Interviewer: This site mixes charged side chains and loop backbone with greasy aromatic and sulfur-containing groups, so a binder must supply hydrogen bonds right beside nonpolar surface. The target is a thioredoxin from an Ignavibacteria bacterium, and the binder is an antibody Fv, numbered sequentially along each chain.

The target sequence is: MNRLLIYFSLMMALVFSSCQNKAQNMDGQAQVSEFKLKPNLEIIQFHSEHRCQTCMDIEAMTKEAILPYRGIPFRLINVDDSNNKTISYEFRTAGTSLFIYDPVQGKKLDLTDFAFMNASDKEKFIKGLQKEIDNF

The starting antibody is: VH: QVQLQESGPGLVAPSQSLSITCTVSGFSLTSSFVNWVRQPPGKGLEWLGMILLRGSTLYNSALKSRLSISKDNSKSQVFLKMNSLHTDDTARYYCARDNGSTLEYWGQGTTLTVSS VL: DIVLTQSPASLSASVGETVTITCRASGNISIFLAWYQQKQGKSPQLLVYSASKLEDGVPSRFSGSGSGTQYSLKINSLQPEDFGSYYCQHDSSFPRTFGGGTKLEIK

Predicted starting complex, target first:
């Protein structure tokens, strides 16, 4: 029932292109429907024991950015913890980094440079990360 | 096992350009950031900038117009370029590995003298 | 840019004494402050990160404290190897900046 209503609302927004009861809300909805097409995505942030303000800000903004996406896990991994040696080696990371990851296909997208370069602009960070998730 | 070593020209005339190479070993430039710091004779430390995992850069705002940092991951080398040199640019130049917050490993530094 | 003001600029002390060096930030840097030691002719070495956490291998006679805009490095029972220069550095924003340094000399 809810899944059918969600699909119908999004399809209607794409098909009708103009007004219904949601005329004022017409279509940010198309972008939202793309967010739900990738059920295997994870977001992984690696960090070292030596965290900085930028590292903390990236964590907070990433958690906020994924709120519209139902069921995308966020994982925070300390590379200096010996229990995380295997996953840190798999991602070839020795310190702070941010990834979009599909564990079924083994696909990784390294967003570390994006995250650091945009960490002081929350709106740009959130919109940019959401764009990368949608296009992944 | 982590090592960084700077190499540069030693002496350069004013108005010319500086190029210093940082050669690293014991870690990959795709997994760690590298920072540049300088120290004029008898003075304190000044952060110059850094290069991130995929080549993005951040610079000291006062020097940004004259600085360029780049790297070659396959050669394990990071490059610092500075244009329009002044005698005030006379300093010891260091590269350092960034563990995400602090500069845990430093090179020995190389001295640049800017003199006519 | 955040300016870090270290005090004193220089300090003379004897082996066995306890000294305190301060670092004041021009704006709130939370706890994102590090301390480095630089011995004459050598590269800086990290002592303290996150205001109060000791780097591995640093003797327990070193301690860092502070938050907000005020930070201190305390060295108990000075040893001969502790003489040199000390710098604070913040990583709360870019650019990173260092304090002007404190030179600790043997009396």
């Amino acid at each position: 029932m809810n899944r059918l209503l969600i699909y119908f609302s999004l399809m209607m927004a794409l098909v009708f292109s103009s007004c219904q009861n949601k005329a004022q809300n017409m279509d940010g909805q198309a972008q939202v429907s793309e967010f739900k097409l990738k059920p295997n995505l994870e977001i992984i942030q690696f960090h070292s024991e030596h965290r900085c303000q930028t590292c903390m800000d990236i964590e907070a903004m990433t958690k906020e950015a994924i709120l519209p996406y139902r069921g995308i896990p966020f994982r925070l991994i300390n590379v200096d913890d010996s229990n995380n040696k295997t996953i840190s080696y798999e991602f070839r990371t020795a310190g702070t980094s941010l990834f979009i990851y599909d564990p079924v296909q083994g696909k990784k997208l390294d967003l570390t440079d994006f995250a650091f370069m945009n960490a002081s602009d929350k709106e740009k960070f959130i919109k940019g990360l959401q764009k990368e998730i949608d296009n992944f | 096992q982590v090592q960084l070593q700077e190499s540069g020209p030693g002496l350069v005339a004013p108005s010319q350009s500086l190029s210093i190479t940082c050669t690293v070993s014991g870690f990959s430039l795709t997994s760690s950031f590298v920072n540049w710091v300088r120290q004029p004779p008898g003075k304190g430390l000044e952060w110059l900038g850094m290069i991130l995992l995929r080549g993005s850069t951040l610079y000291n705002s006062a020097l940004k117009s004259r600085l360029s940092i780049s790297k070659d991951n396959s050669k394990s080398q990071v490059f610092l370029k500075m244009n329009s040199l002044h005698t005030d640019d006379t300093a010891r130049y260091y590269c350092a590995r960034d563990n995400g917050s602090t500069l845990e490993y430093w090179g020995q530094g190389t001295t640049l003298t800017v003199s006519s | 840019d955040i300016v870090l003001t270290q005090s004193p600029a220089s300090l003379s002390a004897s082996v066995g004494e306890t000294v305190t060096i301060t670092c004041r930030a021009s704006g709130n840097i939370s706890i994102f402050l590090a301390w480095y030691q630089q011995k004459q002719g050598k590269s800086p070495q990290l002592l303290v990160y996150s205001a109060s956490k000791l780097e591995d291998g640093v003797p327990s006679r070193f301690s860092g404290s502070g938050s907000g805009t005020q930070y201190s490095l305390k060295i108990n029972s000075l040893q001969p190897e502790d003489f040199g220069s000390y710098y604070c550095q913040h990583d709360s924003s870019f650019p990173r900046t260092f304090g002007g340094g404190t030179k600790l000399e043997i009396k």

How do they meet?

Designer: All structures and binding outcomes here are computed, and none is measured. Heavy-chain CDR-H2 lies against a target helix carrying Asp113, Phe116 and Met117. CDR-H3 and the light chain meet the target stretch from His50 to Gln53. This antibody is our reference until a variant outranks it.

Interviewer: What happens with heavy-chain Ser101→Thr/light-chain Phe32→Trp?

Designer: It ranks far lower. In the reference, the CDR-H3 serine touches target His50 and Arg51, while the CDR-L1 phenylalanine covers target Arg51, Cys52, Gln53 and Met56. The variant cannot be placed reliably. Both residues grow, so crowding is plausible, but their effects are inseparable.

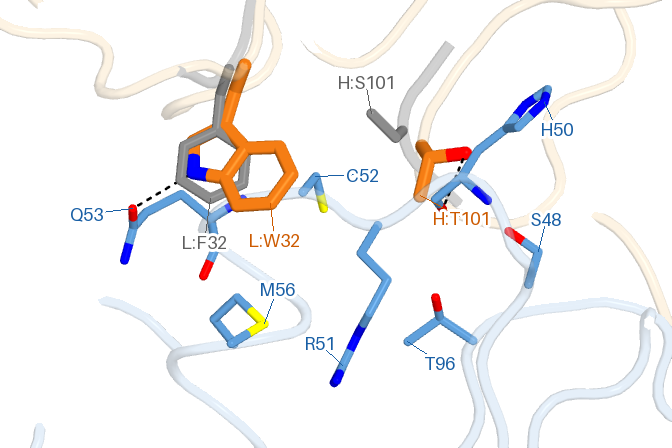
Light-chain Phe32→Trp/heavy-chain Ser101→Thr near target His50, Arg51 and Cys52, with old side chains gray, new ones orange and target residues blue. Dashes in these pictures mark polar contacts in a single prediction; the text counts only contacts that most of the models share.

Interviewer: And heavy-chain Ser101→Glu/light-chain Phe32→Tyr?

Designer: This is a much poorer predicted binder, again with no dependable binding geometry. Glutamate might seem to suit nearby target Arg51, but a charge helps only if its side chain fits. The tyrosine's part cannot be judged from this pair.

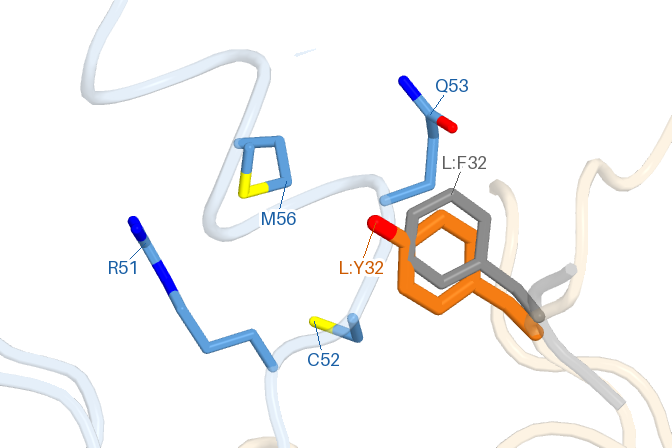
Light-chain Phe32→Tyr beside target Arg51, Cys52, Gln53 and Met56.

Interviewer: What about light-chain Ser30→Asp/Asp91→Ile?

Designer: The pair is predicted to improve binding and becomes the reference. Light-chain position 30 only grazes target Gln53 with either residue. Position 91, in CDR-L3, stays against target Cys52, where isoleucine may be the better neighbour because burying a carboxylate is costly. Neither mutation is isolated, though.

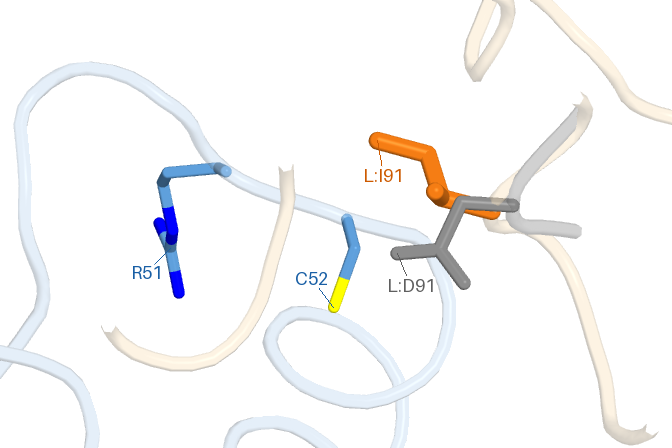
Light-chain Asp91→Ile beside target Arg51 and Cys52.

Interviewer: How does heavy-chain Asn99→Leu/Ser101→Met fare?

Designer: It ranks lower. In CDR-H3, leucine keeps asparagine's backbone pairing with target Thr96 but loses its hydrogen bond to the target Ala94 backbone. Methionine gives up serine's hydrogen bond to the target His50 backbone and instead touches target Cys52 and Phe116. Heavy-chain Glu104 picks up target His50, yet the new contacts apparently fail to compensate.

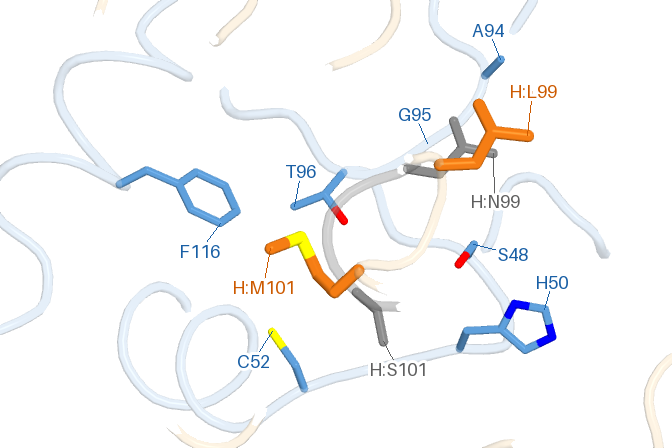
Heavy-chain Asn99→Leu/Ser101→Met among target His50, Cys52, Ala94, Thr96 and Phe116.

Interviewer: And heavy-chain Leu53→Thr/light-chain Ile91→Asp?

Designer: Together they are predicted to impair binding. The CDR-H2 leucine rests against target Thr112 and hydrogen-bonds through its backbone to target Asp113, whereas threonine hardly reaches either. A carboxylate also returns beside target Cys52. Either change could be responsible.

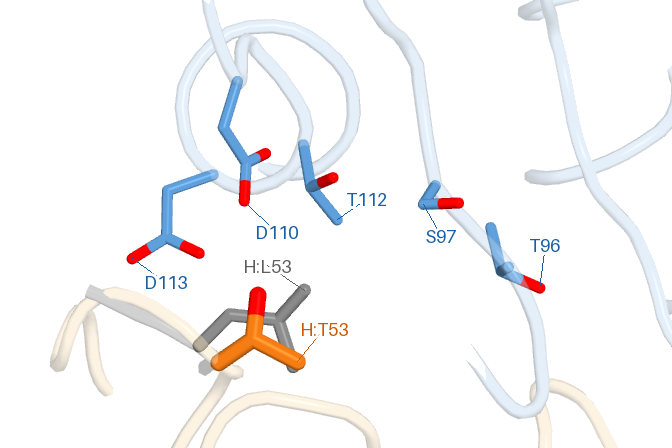
Heavy-chain Leu53→Thr near target Asp110, Thr112 and Asp113.

Interviewer: What comes of heavy-chain Thr57→Trp/light-chain Lys53→Tyr?

Designer: That variant ranks far lower. Heavy-chain position 57 only skims target Met117 before and after, but replacing the CDR-L2 lysine removes a salt bridge to target Glu49. Heavy-chain Asn99 also loses its backbone pairing with target Thr96, and light-chain Glu55 its hydrogen bond to target His50. These polar losses may explain the drop.

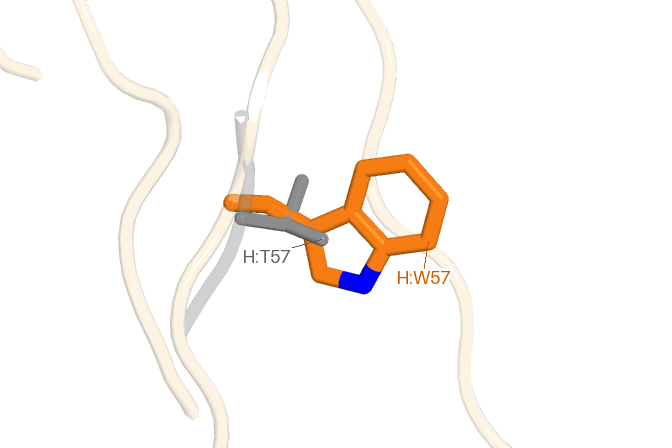
Heavy-chain Thr57→Trp, with no target residue close enough to be drawn.

Interviewer: What about light-chain Phe32→Thr/Ser50→Leu?

Designer: The pair is predicted to be strongly deleterious, and its placement is uncertain. Threonine removes the ring that covers target Arg51, Cys52 and Gln53, while leucine adds bulk where the CDR-L2 serine just brushes target Arg51. Lost surface and crowding are both possible causes.

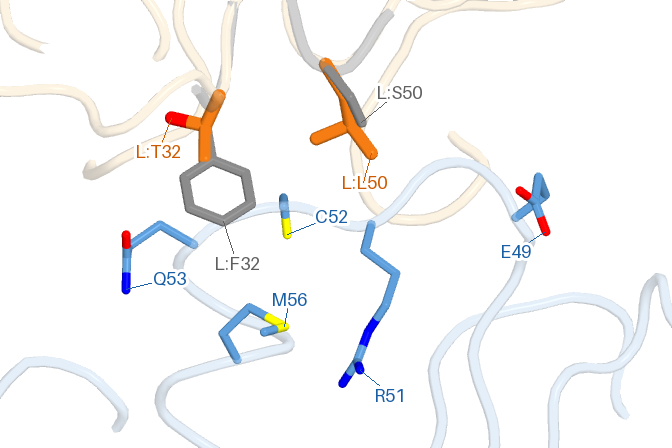
Light-chain Phe32→Thr/Ser50→Leu laid onto the reference pose, near target Glu49, Arg51, Cys52 and Gln53.

Interviewer: And heavy-chain Leu52→Phe/Ser56→Thr?

Designer: It is a poorer predicted binder. Both CDR-H2 positions keep their contacts: 52 with target Asp113, Phe116 and Met117, and 56 with target Asp113 and Met117, hydrogen bonds included. The contacts do not explain this result.

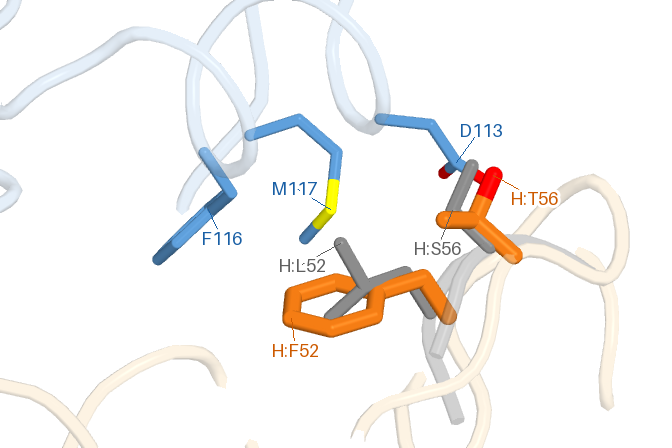
Heavy-chain Leu52→Phe/Ser56→Thr beside target Asp113, Phe116 and Met117.

Interviewer: How about heavy-chain Ser32→Phe/Ser56→Pro?

Designer: It ranks below the reference. The CDR-H1 phenylalanine makes fuller contact with target Ala94, but proline has neither a hydroxyl nor a backbone NH to offer target Asp113. Heavy-chain Gly55 also loses its hydrogen bond to that aspartate, as does heavy-chain Asn99 to target Ala94. The added packing seems not to repay those losses.

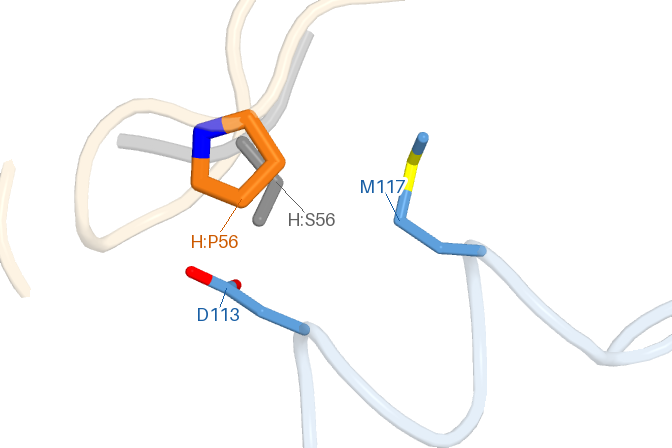
Heavy-chain Ser56→Pro beside target Asp113 and Met117.

Interviewer: What does heavy-chain Ser56→Arg do alone?

Designer: It is predicted to impair binding severely. Arginine still touches target Asp113 and Met117 and keeps the backbone hydrogen bond, but the side-chain bond to the aspartate disappears and no salt bridge replaces it. A short, well-placed donor appears to matter more here than opposite charge.

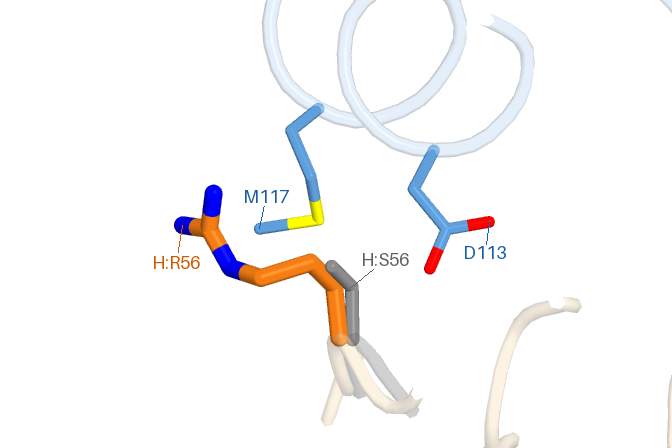
Heavy-chain Ser56→Arg beside target Asp113 and Met117.

Interviewer: And heavy-chain Ser56→Tyr?

Designer: This ranks far lower and yields no trustworthy pose. Tyrosine has a hydroxyl, but at the end of a rigid ring, probably too far out to reproduce serine's bond to target Asp113.

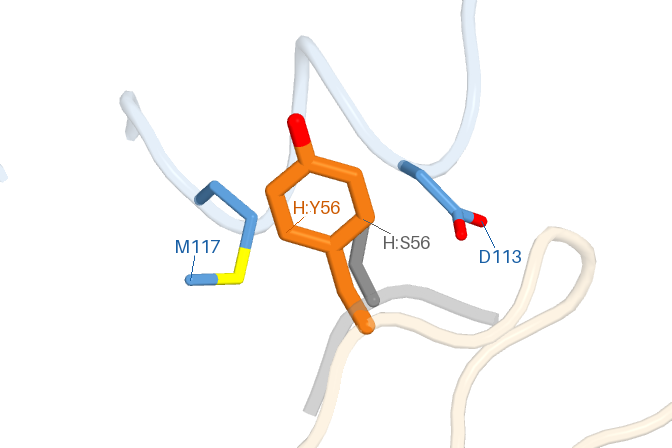
Heavy-chain Ser56→Tyr near target Asp113 and Met117.

Interviewer: What about heavy-chain Leu53→Met/Arg97→Ser?

Designer: The result is a far poorer predicted binder with no reliable placement. Methionine replaces the leucine lying against target Thr112. The arginine, at the base of CDR-H3, has no consistent target contact, though it might support that loop's shape. The cause remains unresolved.

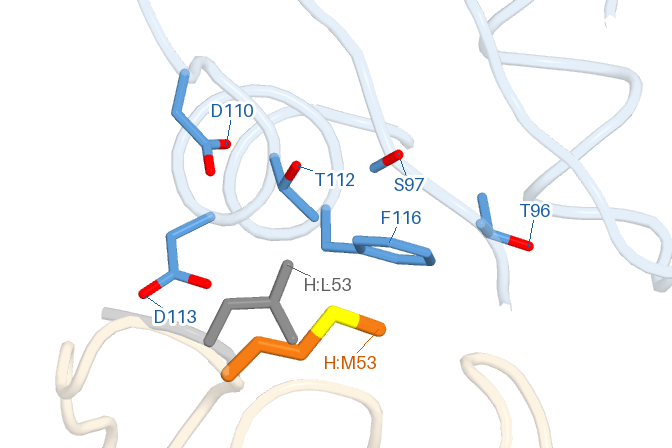
Heavy-chain Leu53→Met near target Thr96, Thr112 and Asp113.

Interviewer: How does heavy-chain Ser101→Leu fare?

Designer: It is predicted to be highly deleterious, and the complex becomes uncertain. Leucine's side chain cannot make serine's hydrogen bond to the target His50 backbone. Variants carrying threonine, glutamate or methionine here also rank lower, which suggests that both small size and the hydroxyl matter.

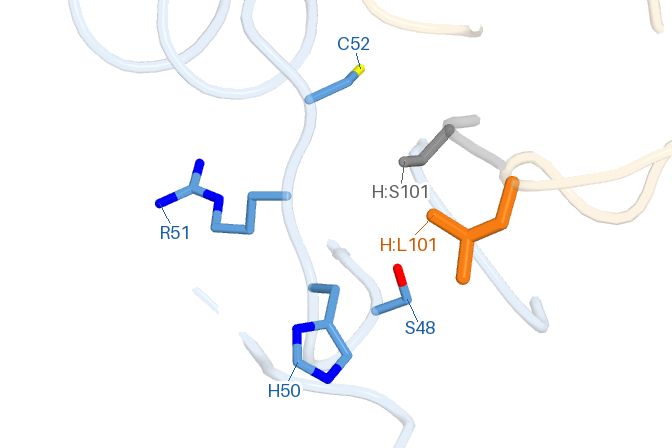
Heavy-chain Ser101→Leu near target Ser48, His50, Arg51 and Cys52.

Interviewer: And heavy-chain Leu58→Phe/light-chain Phe32→Tyr?

Designer: This ranks higher and becomes the reference. In CDR-H2, phenylalanine keeps leucine's contact with target Met117 and adds target Phe116, although heavy-chain Leu52 lets go of that methionine. Tyrosine retains target Arg51, Cys52 and Gln53 and reaches Met56. Broader aromatic packing may help at either position. The same tyrosine appears in the earlier pair with heavy-chain Ser101→Glu, so suspicion there shifts toward the glutamate, though the backgrounds differ.

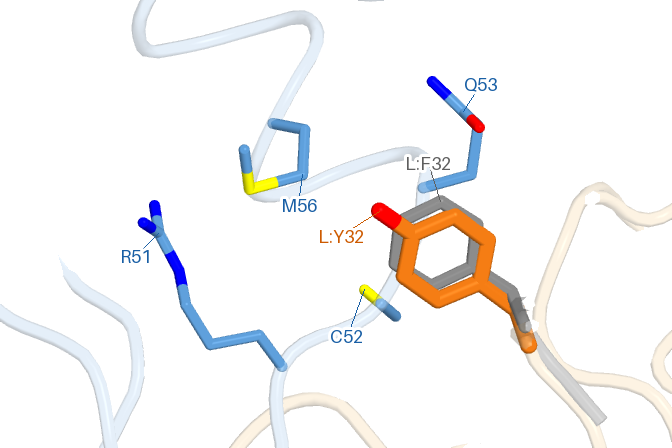
Light-chain Phe32→Tyr with target Arg51, Cys52, Gln53 and Met56.

Interviewer: What does heavy-chain Asn99→Leu do alone?

Designer: It is predicted to be beneficial and is carried forward. Leucine gives up the hydrogen bond to target Ala94 and the contact with target Gly95, but still touches Ala94 and pairs its backbone with target Thr96. Heavy-chain Phe33 gains contact with that threonine, and heavy-chain Ser101 now touches target Arg51 and hydrogen-bonds to its backbone. The loop may settle more favorably, which suggests that heavy-chain Ser101→Met is the liability in the earlier pairing, albeit on a different reference.

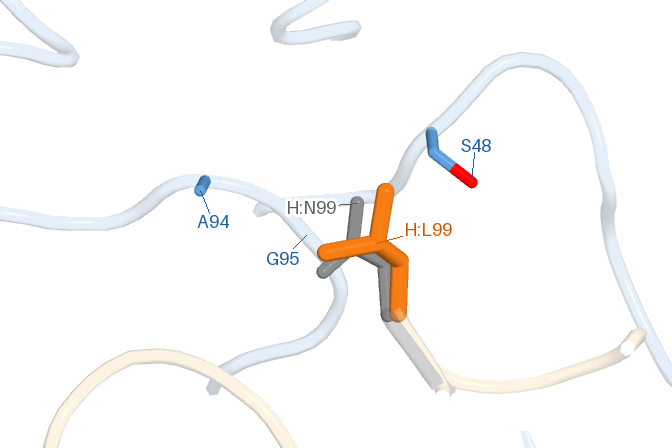
Heavy-chain Asn99→Leu near target Ser48, Ala94 and Gly95.

Interviewer: Which design ranks highest overall?

Designer: That one, carrying heavy-chain Leu58→Phe/Asn99→Leu and light-chain Ser30→Asp/Phe32→Tyr/Asp91→Ile. It ranks far above the start, and its interface is confidently predicted.

Its sequence is: VH: QVQLQESGPGLVAPSQSLSITCTVSGFSLTSSFVNWVRQPPGKGLEWLGMILLRGSTFYNSALKSRLSISKDNSKSQVFLKMNSLHTDDTARYYCARDLGSTLEYWGQGTTLTVSS VL: DIVLTQSPASLSASVGETVTITCRASGNIDIYLAWYQQKQGKSPQLLVYSASKLEDGVPSRFSGSGSGTQYSLKINSLQPEDFGSYYCQHISSFPRTFGGGTKLEIK

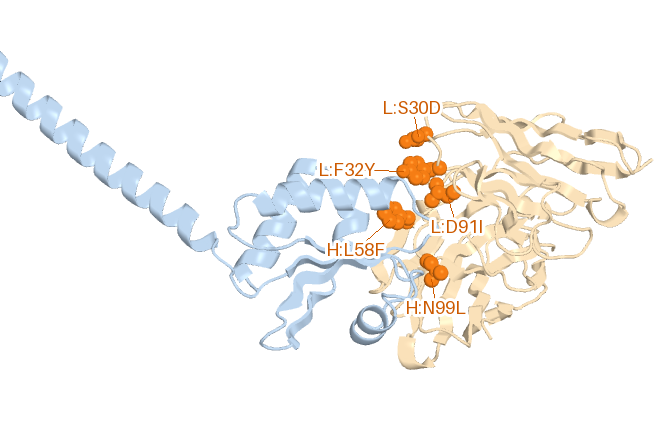
The whole final complex, with the target pale blue, the binder pale orange and side chains that differ from the start as orange spheres.

Interviewer: So what does this target want from a binder?

Designer: At the helix, the predictions favor surrounding target Asp113 with backbone hydrogen bonds from heavy-chain residues 53 to 56, plus the small hydroxyl of heavy-chain Ser56. The neighbouring target Thr112, Phe116 and Met117 suit nonpolar cover from heavy-chain Phe33, Leu52, Leu53 and Phe58 and light-chain Phe94.

In CDR-H3, they favor heavy-chain Leu99 beside target Ala94, its backbone paired with target Thr96, and heavy-chain Ser101 bonding to the backbone of target His50 and Arg51. Around target Cys52 they favor an aromatic ring at light-chain 32 and a nonpolar residue at light-chain 91, though that evidence comes from paired mutations.

They argue against enlarging heavy-chain Ser56 or Ser101, even to offer a complementary charge. More tentatively, they disfavor proline at heavy-chain 56, replacing heavy-chain Leu53, and losing the salt bridge between light-chain Lys53 and target Glu49.